The target is 2-oxoacid:ferredoxin oxidoreductase subunit gamma, from bacteria.

Target sequence: MAFKYSIRLSGAGGHGLIQAARILAEAAAIYDNKNAAESCSYGPEARGSSSRAEIVISDEAIDSPKIEAIDLLMALTQEAFDKYIKDLGPSGIVVTDCRVQTGDELKSRKVYSAPFMEIAEKECGQPAMVNIVALGFFSEVSGIVSKKSIRQAILARAPKMSESTYIQAYEAGSKAAKQQLDKQEYQAKK

Starting minibinder sequence: EEEEFIEITARLYDAENNRLVAELRAIVKAEDLRDTFDALDEIIEERPGYDYVIITFRRKRRR

Here is the predicted structure of the unmutated complex.
Amino acid sequence: MAFKYSIRLSGAGGHGLIQAARILAEAAAIYDNKNAAESCSYGPEARGSSSRAEIVISDEAIDSPKIEAIDLLMALTQEAFDKYIKDLGPSGIVVTDCRVQTGDELKSRKVYSAPFMEIAEKECGQPAMVNIVALGFFSEVSGIVSKKSIRQAILARAPKMSESTYIQAYEAGSKAAKQQLDKQEYQAKK
Amino acid sequence: EEEEFIEITARLYDAENNRLVAELRAIVKAEDLRDTFDALDEIIEERPGYDYVIITFRRKRRR
């Protein structure tokens, strides 16, 4: 039984999504005993307006990393959401920044939101940490790669002087996700 | 005494012309993966002529 999970991280060029995808792929492949493939835009064209990174995680070899349907779409900007929502798979999960308007067409889907930019700036003191906040949120919502494995990958990449800041951002994202999951579980009470 | 290897394949594409520009491949032990990946990133960032990169990590069994 093959396991395959397709993720798209999307937003603006300054959101560090290429780094986040790299960290996630390393977490899966190095620390979580899975196979991973990632794709991302490189070069000058990717810096100015919109950015995306894609990750596929699987128990089997990944021969084609093309994403046919997204299992989790993270969209940190309205532009990213509008551009990529059409690629959401039938059971796909949507994660957005709180400023993104998702409209009524997603009412039957799992949609989570958080003030990612505010969390990075106000709780972590560094707006540049938004990508790490996003990884924390992803880890909690998806459960595809263990939280420990993602933490290890973050620490492997963090500058020695900034490790605590990176972990603080990661944990803030996880906390925000847990709050959203608890809210939806309560509302779906049986 | 069983050792795990990881194959890293980076494929650089020119999306405008639908063309594979380069393929970089390394097979390394897990302990060397971070250094190898960092070296691949440096090579990738310095190459011209591509719009995106696909990087695949595949676990390999010891022979």
């Amino acid at each position: 039984m093959a396991f395959k999970y397709s993720i798209r991280l999307s937003g603006a060029g300054g959101h560090g999504l290429i780094q986040a995808a790299r960290i996630l792929a390393e977490a899966a492949a190095i620390y979580d005993n899975k196979n991973a493939a990632e794709s991302c835009s490189y070069g000058p064209e990717a810096r100015g307006s919109s950015s995306r990174a894609e990750i596929v995680i699987s128990d089997e070899a990944i021969d084609s990393p093309k994403i046919e349907a997204i299992d989790l779409l993270m969209a940190l900007t309205q532009e990213a959401f509008d551009k990529y929502i059409k690629d959401l798979g039938p059971s796909g999960i949507v994660v957005t920044d709180c400023r993104v308007q998702t409209g009524d067409e997603l009412k039957s889907r799992k949609v989570y939101s958080a003030p990612f930019m505010e969390i990075a700036e106000k709780e972590c003191g560094q707006p540049a940490m938004v990508n790490i906040v996003a990884l924390g949120f992803f880890s909690e919502v998806s459960g595809i790669v263990s939280k420990k494995s993602i933490r290890q990958a973050i620490l492997a990449r963090a500058p020695k002087m900034s490790e605590s800041t990176y972990i603080q951002a990661y944990e803030a994202g996880s906390k925000a996700a847990k709050q959203q999951l608890d809210k939806q579980e309560y509302q779906a009470k049986k | 005494e069983e050792e795990e290897f990881i194959e890293i394949t980076a494929r650089l594409y020119d999306a405008e012309n639908n063309r594979l520009v380069a393929e970089l491949r390394a097979i390394v032990k897990a302990e060397d993966l971070r250094d190898t990946f960092d070296a691949l990133d440096e090579i990738i960032e310095e190459r011209p002529g591509y719009d995106y990169v696909i990087i695949t990590f595949r676990r390999k069994r010891r022979r």

All structures and outcomes described here come from computed predictions of the interface, and none was measured.

## Mutant 1: p.Ala30Pro

Ala30, in helix 1 of the binder, had no consistent contact with the target. Introduced into the starting design, p.Ala30Pro was a neutral change for predicted binding. Proline made no lasting contact either, so the position seemed to contribute little in this setting. The starting sequence remained the working design.

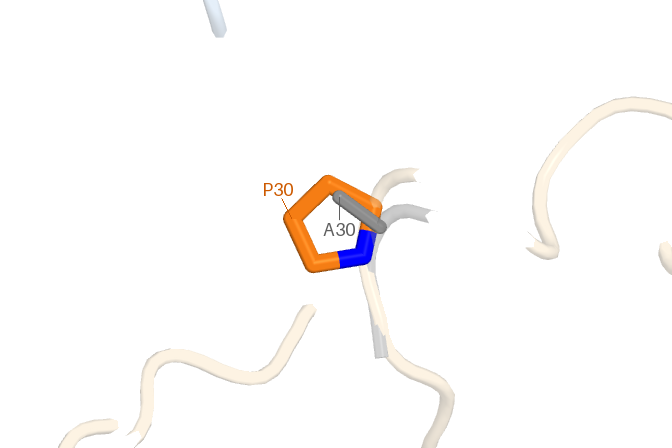
Close-up of p.Ala30Pro with the old binder laid onto the new pose, the old side chain gray and the new one orange; target residues, blue in other close-ups, are too distant to be drawn. In every panel, a dashed line is a polar contact in that particular model; the text counts only contacts that most of the models share.

## Mutant 2: p.Ala26Val

Binder Ala26 sat in strand 2 and did not engage the target. Applied to the working design, p.Ala26Val was predicted to be neutral for binding. Valine generally suits a strand, but it also stayed out of the interface, and it was not kept.

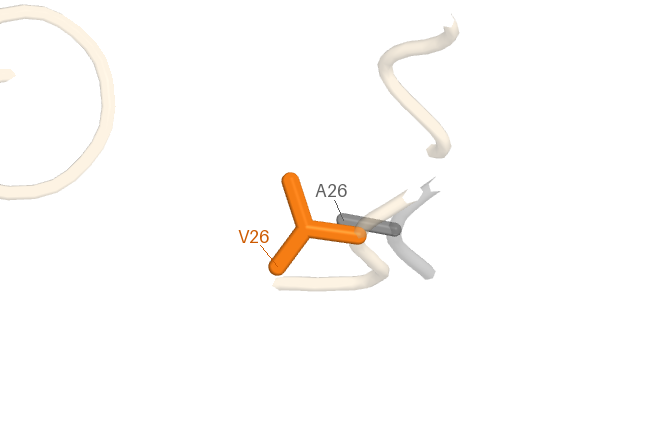
Close-up of p.Ala26Val, with no target residue near enough to be drawn.

## Mutant 3: p.Arg34Ile

Arg34, in binder helix 1, lay against target Ala156 and hydrogen-bonded to its backbone. Going by the prediction, p.Arg34Ile probably left the binder holding the target more tightly.

Ile34 rested on target Arg157, while binder Glu45 lost its contact with target Tyr42. A plausible explanation is that the mutation removed a positive charge near Arg157 and supplied a hydrophobic partner for that arginine's aliphatic stem. This mutant became the working design.

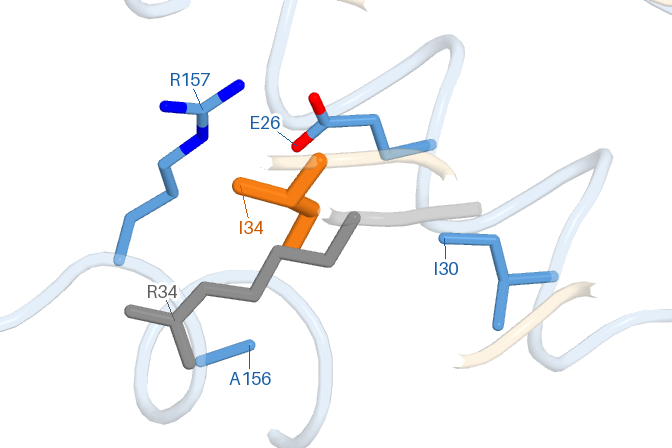
Close-up of p.Arg34Ile with target Glu26, Ile30, Ala156 and Arg157.

## Mutant 4: p.Thr56Trp and p.Arg59Phe

Both positions were in binder strand 3. Thr56 only grazed target Ala36, Ala37 and Ile62. Arg59 hydrogen-bonded to the backbone of target Ala29, both packed against and hydrogen-bonded to target Asn33, and made a backbone hydrogen bond to target Asn35. For this pair, the model expected binding to fall.

The mutant could not be placed reliably on the target, so there were no new contacts to read. Phenylalanine cannot replace arginine's side-chain hydrogen bonds, and tryptophan may have been too bulky, but neither mutation was tested alone. Both were dropped.

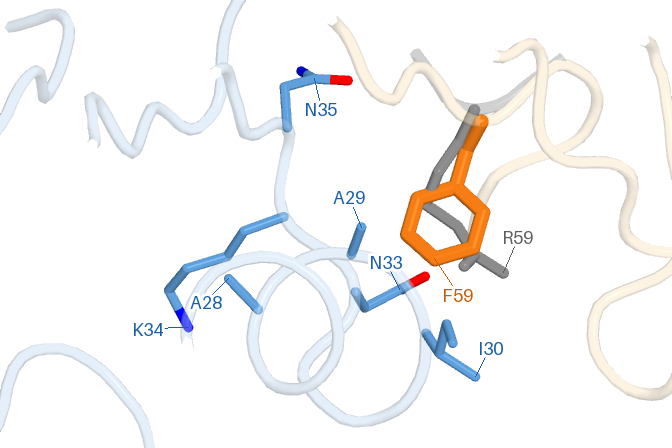
Close-up of p.Arg59Phe with target Ala28, Ala29, Ile30, Asn33, Lys34 and Asn35.

## Mutant 5: p.Phe57Trp

Phe57, in binder strand 3, nestled against target Ala25, Ala29 and Ala36 and shared a backbone hydrogen bond with Ala36. Introduced here, p.Phe57Trp made no appreciable difference to modelled binding.

Tryptophan kept those interactions, reached target Arg22, Glu26 and Ile30, and hydrogen-bonded to target Glu38. However, the salt bridge from binder Asp38 to target Arg157 disappeared, which may have offset the gains. The working design kept Phe57.

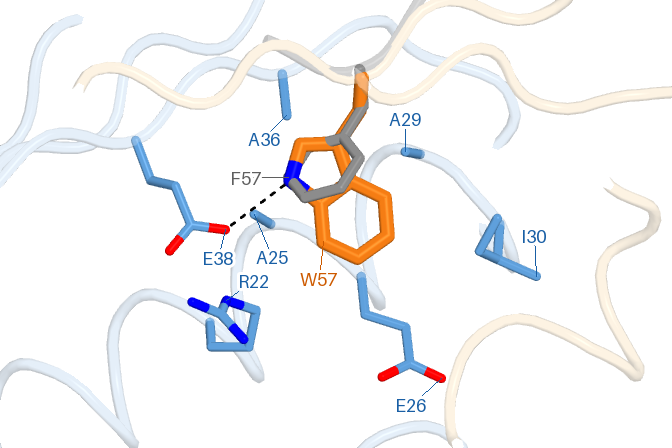
Close-up of p.Phe57Trp with target Arg22, Ala25, Glu26, Ala29, Ile30, Ala36 and Glu38.

## Mutant 6: p.Phe37Val

Phe37, in binder helix 1, leaned on target Arg22. Applied to the working design, p.Phe37Val was predicted to benefit binding. Valine touched the same arginine, so the contacts alone did not explain the gain. Perhaps the smaller side chain let the helix settle more comfortably. Val37 was carried forward alongside Ile34.

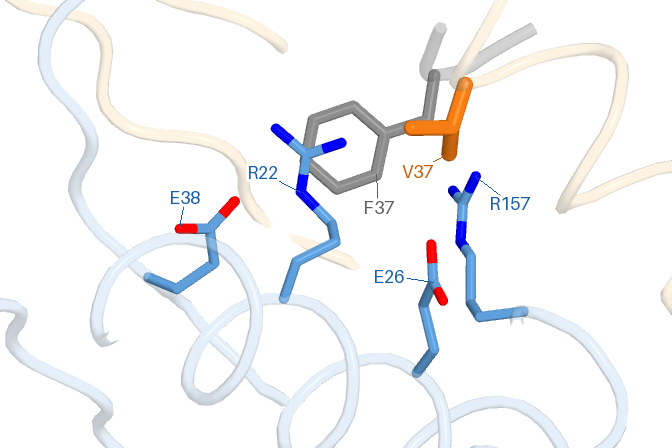
Close-up of p.Phe37Val with target Arg22, Glu26, Glu38 and Arg157.

## Mutant 7: p.Ala30Pro

With Ile34 and Val37 in place, binder Ala30 lightly brushed target Ile30. In the model, p.Ala30Pro probably left this binder more tightly bound.

Proline made the same marginal contact, and binder Ile34 came away from target Arg157, so no new interaction accounted for the result. Proline can favor the start of a helix and may have steadied the backbone here. The same mutation had been neutral in the starting design, which suggests that its value depended on the surrounding sequence. Pro30 joined the working design.

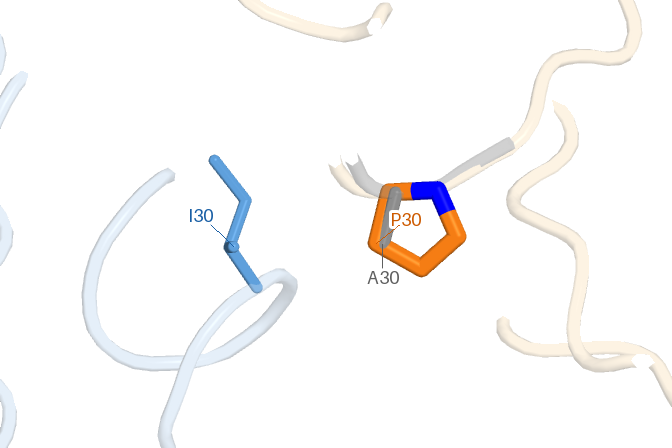
Close-up of p.Ala30Pro with target Ile30.

## Mutant 8: p.Arg58Pro

Arg58, in binder strand 3, lay against target Ala61. For p.Arg58Pro, binding was expected to fall.

Proline only skimmed target Ala29, Lys34, Asn35 and Ala36. Elsewhere, binder Ile34 traded target Ile30 for Ala156 and Arg157, binder Phe57 picked up target Arg22, and binder Ile6 and Ile44 lost target Ala29 and Tyr42, respectively. Proline lacks a backbone NH and fits poorly within a strand, so it likely distorted the stretch whose flanking residues hydrogen-bond to the target. It was not kept.

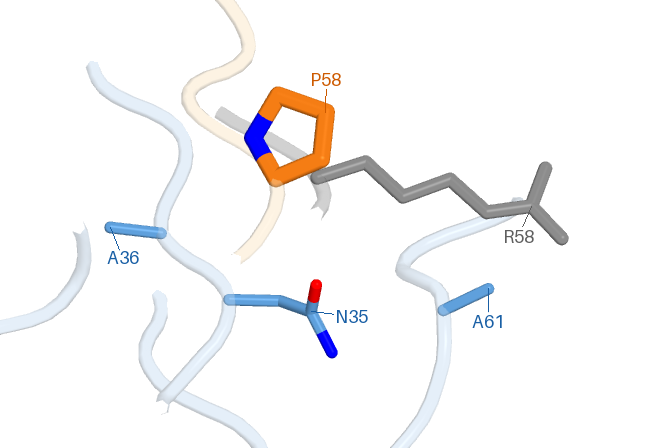
Close-up of p.Arg58Pro with target Asn35, Ala36 and Ala61.

## Mutant 9: p.Val53Ala

Val53, in binder strand 3, touched target Tyr42 and made a backbone-to-backbone hydrogen bond with target Cys40. Introduced into the working design, p.Val53Ala was a neutral change for computed binding. Alanine still reached Tyr42, although the hydrogen bond was no longer seen. The rest of the strand pairing may have been enough to compensate. Val53 stayed.

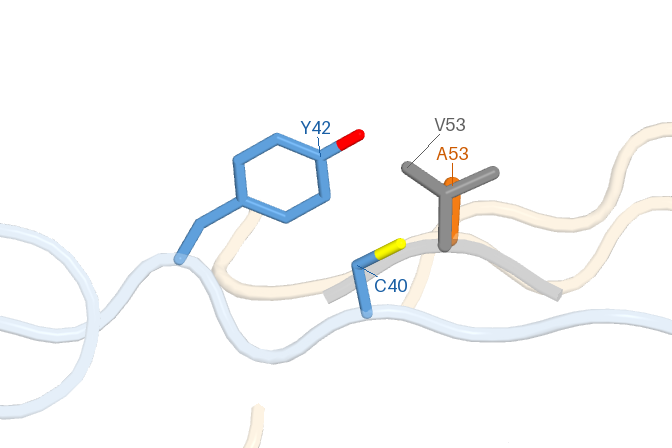
Close-up of p.Val53Ala with target Cys40 and Tyr42.

## Mutant 10: p.Arg25Lys

Binder Arg25, in strand 2, had no regular partner on the target. Applied to this binder, p.Arg25Lys was predicted to be neutral for binding. Lysine found no partner either and preserved the charge, which presumably left the interface undisturbed. The working design was unchanged.

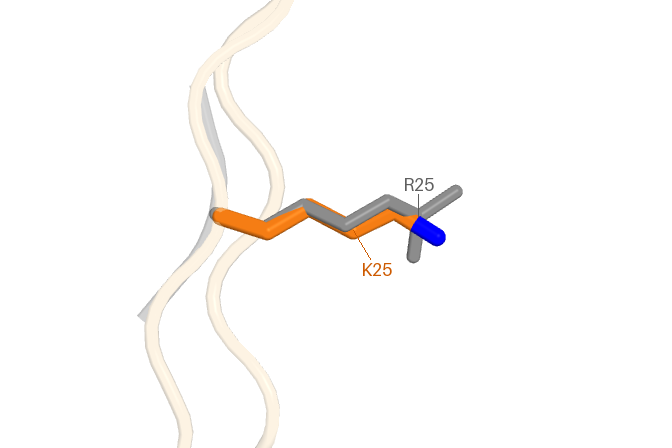
Close-up of p.Arg25Lys, with no target residue close enough to appear.

## Mutant 11: p.Leu33Val and p.Tyr52Glu

Leu33, in binder helix 1, contacted target Glu26 and Ile30, while Tyr52, in strand 3, just brushed target Cys40, Ser41 and Tyr42. Together, the mutations probably tightened binding, according to the prediction.

Val33 kept only the Ile30 contact, and Glu52 sat loosely beside target Ser39 through Tyr42. Binder Ile54 gained target Ser39 and binder Phe57 gained target Glu26. Meanwhile, binder Ile6 lost target Ala29, and binder Ile44 and Glu45 lost target Tyr42. The binder may have settled into a better fit, but the credit could not be assigned to either mutation. Both were carried forward.

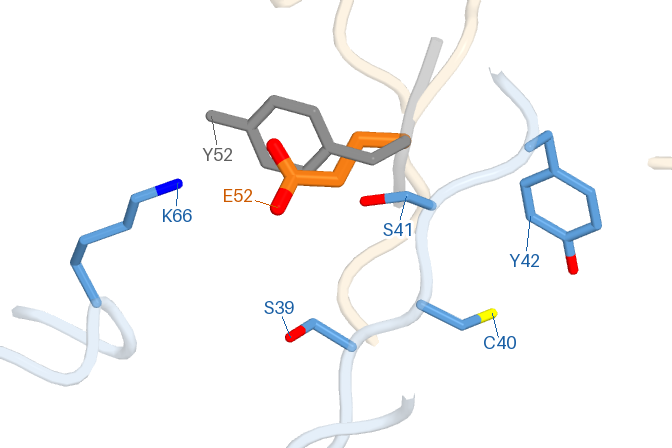
Close-up of p.Tyr52Glu with target Ser39, Cys40, Ser41, Tyr42 and Lys66.

## Mutant 12: p.Arg58Leu

Binder Arg58 still rested on target Ala61. For p.Arg58Leu, the model expected binding to hold. Leucine made the same contact, though binder Phe57 lost target Glu26. The positive charge therefore seemed dispensable, which supports a backbone explanation for the earlier proline result. Arg58 was retained.

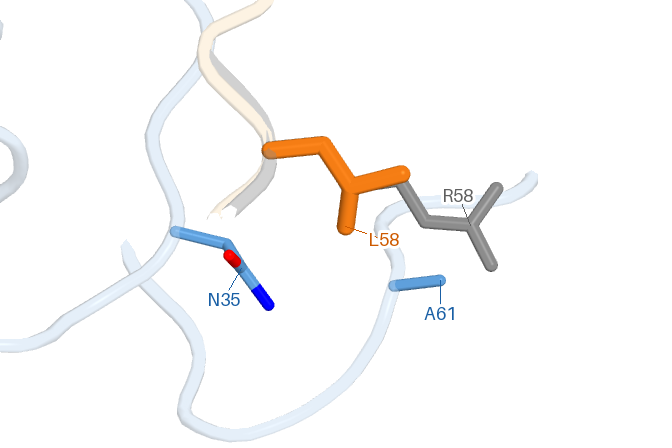
Close-up of p.Arg58Leu with target Asn35 and Ala61.

## Mutant 13: p.Val33Glu

Val33, in binder helix 1, sat against target Ile30. Introduced into the working design, p.Val33Glu was a large setback for predicted binding.

Glutamate made no stable contact, and binder Ile34 and Val37 lost their hold on target Ile30 and Arg22, respectively. New interactions did not make up for this: binder Asp41 formed a salt bridge with target Arg157, binder Glu52 hydrogen-bonded to target Ser39, and binder Ile55 touched target Arg22. Unlike leucine or valine, a carboxylate is costly to bury against target Ile30, especially near the acidic target Glu26, and it probably displaced the helix. Val33 stayed.

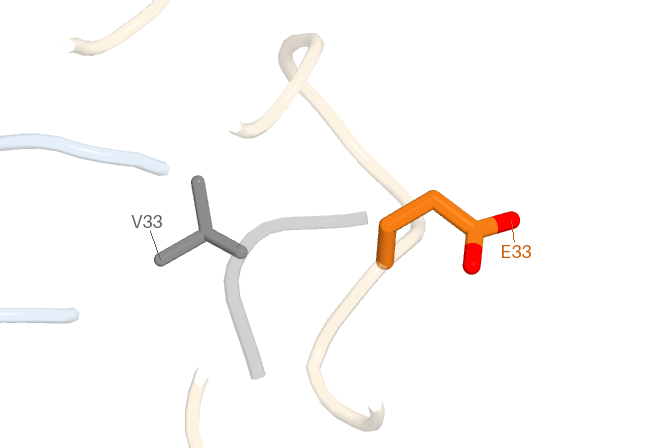
Close-up of p.Val33Glu with the old binder laid onto the new pose and no target residue near enough to be drawn.

## Mutant 14: p.Thr56Leu

Thr56, in binder strand 3, contacted target Ala37. Applied here, p.Thr56Leu was predicted to be neutral for binding. Leucine kept that contact and extended to target Pro65. The added hydrophobic contact may have been balanced by the loss of threonine's strand-favoring branched shape. The mutation was not adopted.

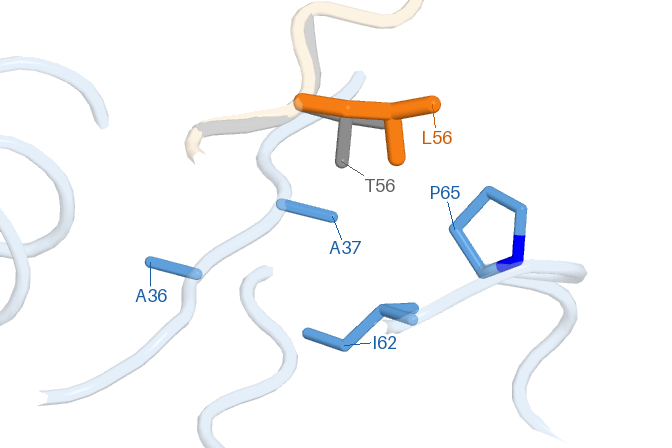
Close-up of p.Thr56Leu with target Ala36, Ala37, Ile62 and Pro65.

## Mutant 15: p.Glu52Leu

Binder Glu52 made only glancing contact with target Ser39, Cys40, Ser41 and Tyr42. As modelled, p.Glu52Leu probably left the binder bound just as tightly. Leucine merely brushed the first three of those residues, apparently finding no hydrophobic pocket to fill. The working design kept Glu52.

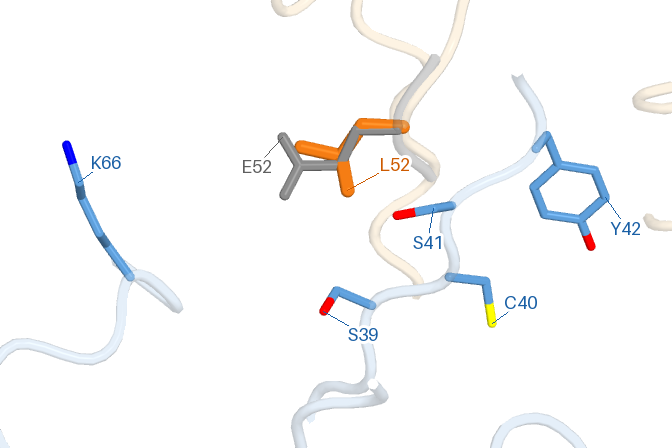
Close-up of p.Glu52Leu with target Ser39, Cys40, Ser41, Tyr42 and Lys66.

## Mutant 16: p.Asp41Ser

Asp41, in binder helix 1, formed a salt bridge with target Arg22. For p.Asp41Ser, binding was expected to hold. Serine hydrogen-bonded to the same arginine, suggesting that a neutral polar partner was sufficient there. Asp41 remained in place.

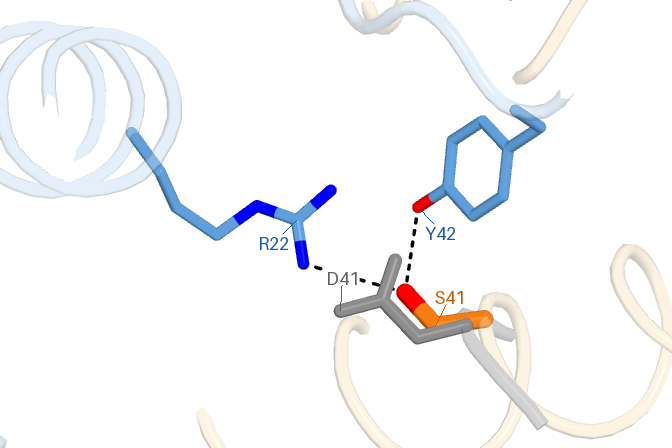
Close-up of p.Asp41Ser with target Arg22 and Tyr42.

## Mutant 17: p.Glu52Arg

This mutation reversed the charge of binder Glu52, which lay loosely along target Ser39 through Tyr42. Introduced into the working design, p.Glu52Arg was a neutral change for predicted binding.

The new arginine hydrogen-bonded to target Ser41 but also approached the like charge of the target's own Arg52. Those effects may have cancelled, or, given the leucine result, the position may simply have been tolerant. Glu52 was kept.

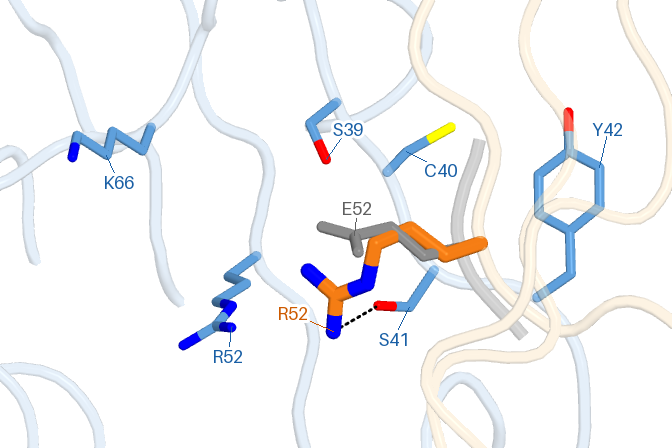
Close-up of p.Glu52Arg with target Ser39, Cys40, Ser41, Tyr42, Arg52 and Lys66.

## What the predictions favor

The best design overall was mutant 11, carrying p.Ala30Pro, p.Leu33Val, p.Arg34Ile, p.Phe37Val and p.Tyr52Glu. It ranked far above the starting design, and its interface was predicted with confidence.

Final sequence: EEEEFIEITARLYDAENNRLVAELRAIVKPEDVIDTVDALDEIIEERPGYDEVIITFRRKRRR

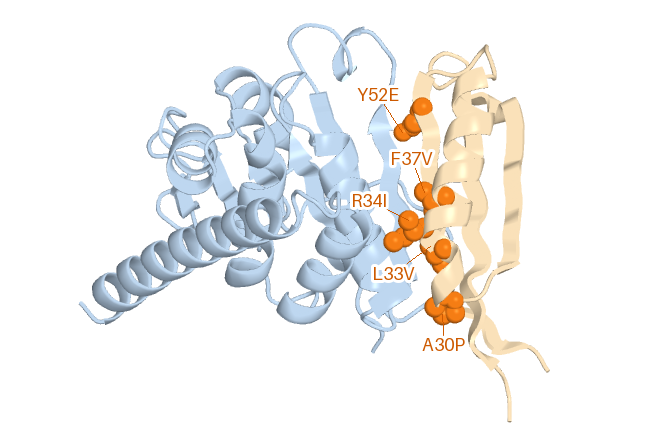
The whole final complex, with the target pale blue, the binder pale orange and the side chains that differ from the start as orange spheres.

The predictions favor a binder that lays a strand alongside the target's strand from Asn35 to Ser41. Binder Asp51, Val53, Ile55 and Phe57 made backbone hydrogen bonds with target Tyr42, Cys40, Glu38 and Ala36, respectively. An aromatic side chain at binder position 57 covered target Ala25 and Ala29, with phenylalanine doing as well as tryptophan. At one end, binder Tyr50 and Val53 rested on target Tyr42. At the other, binder Arg59 hydrogen-bonded to target Ala29, Asn33 and Asn35, and it looks worth keeping, although it was never changed alone.

On the binder's helix, the predictions favor compact hydrophobic residues: valine at 33 and isoleucine at 34 against target Ile30, and valine at 37 against target Arg22. Proline at 30 helped once Ile34 and Val37 were present. Binder Asp38 and Asp41 paired with target Arg157 and Arg22, though serine served equally at 41.

Binder position 52 accepted either charge or a leucine, and positions 56 and 58 also took leucine without gain. The changes to avoid are a negative charge at 33, a proline in the pairing strand at 58, and the combination of bulky aromatics at 56 and 59.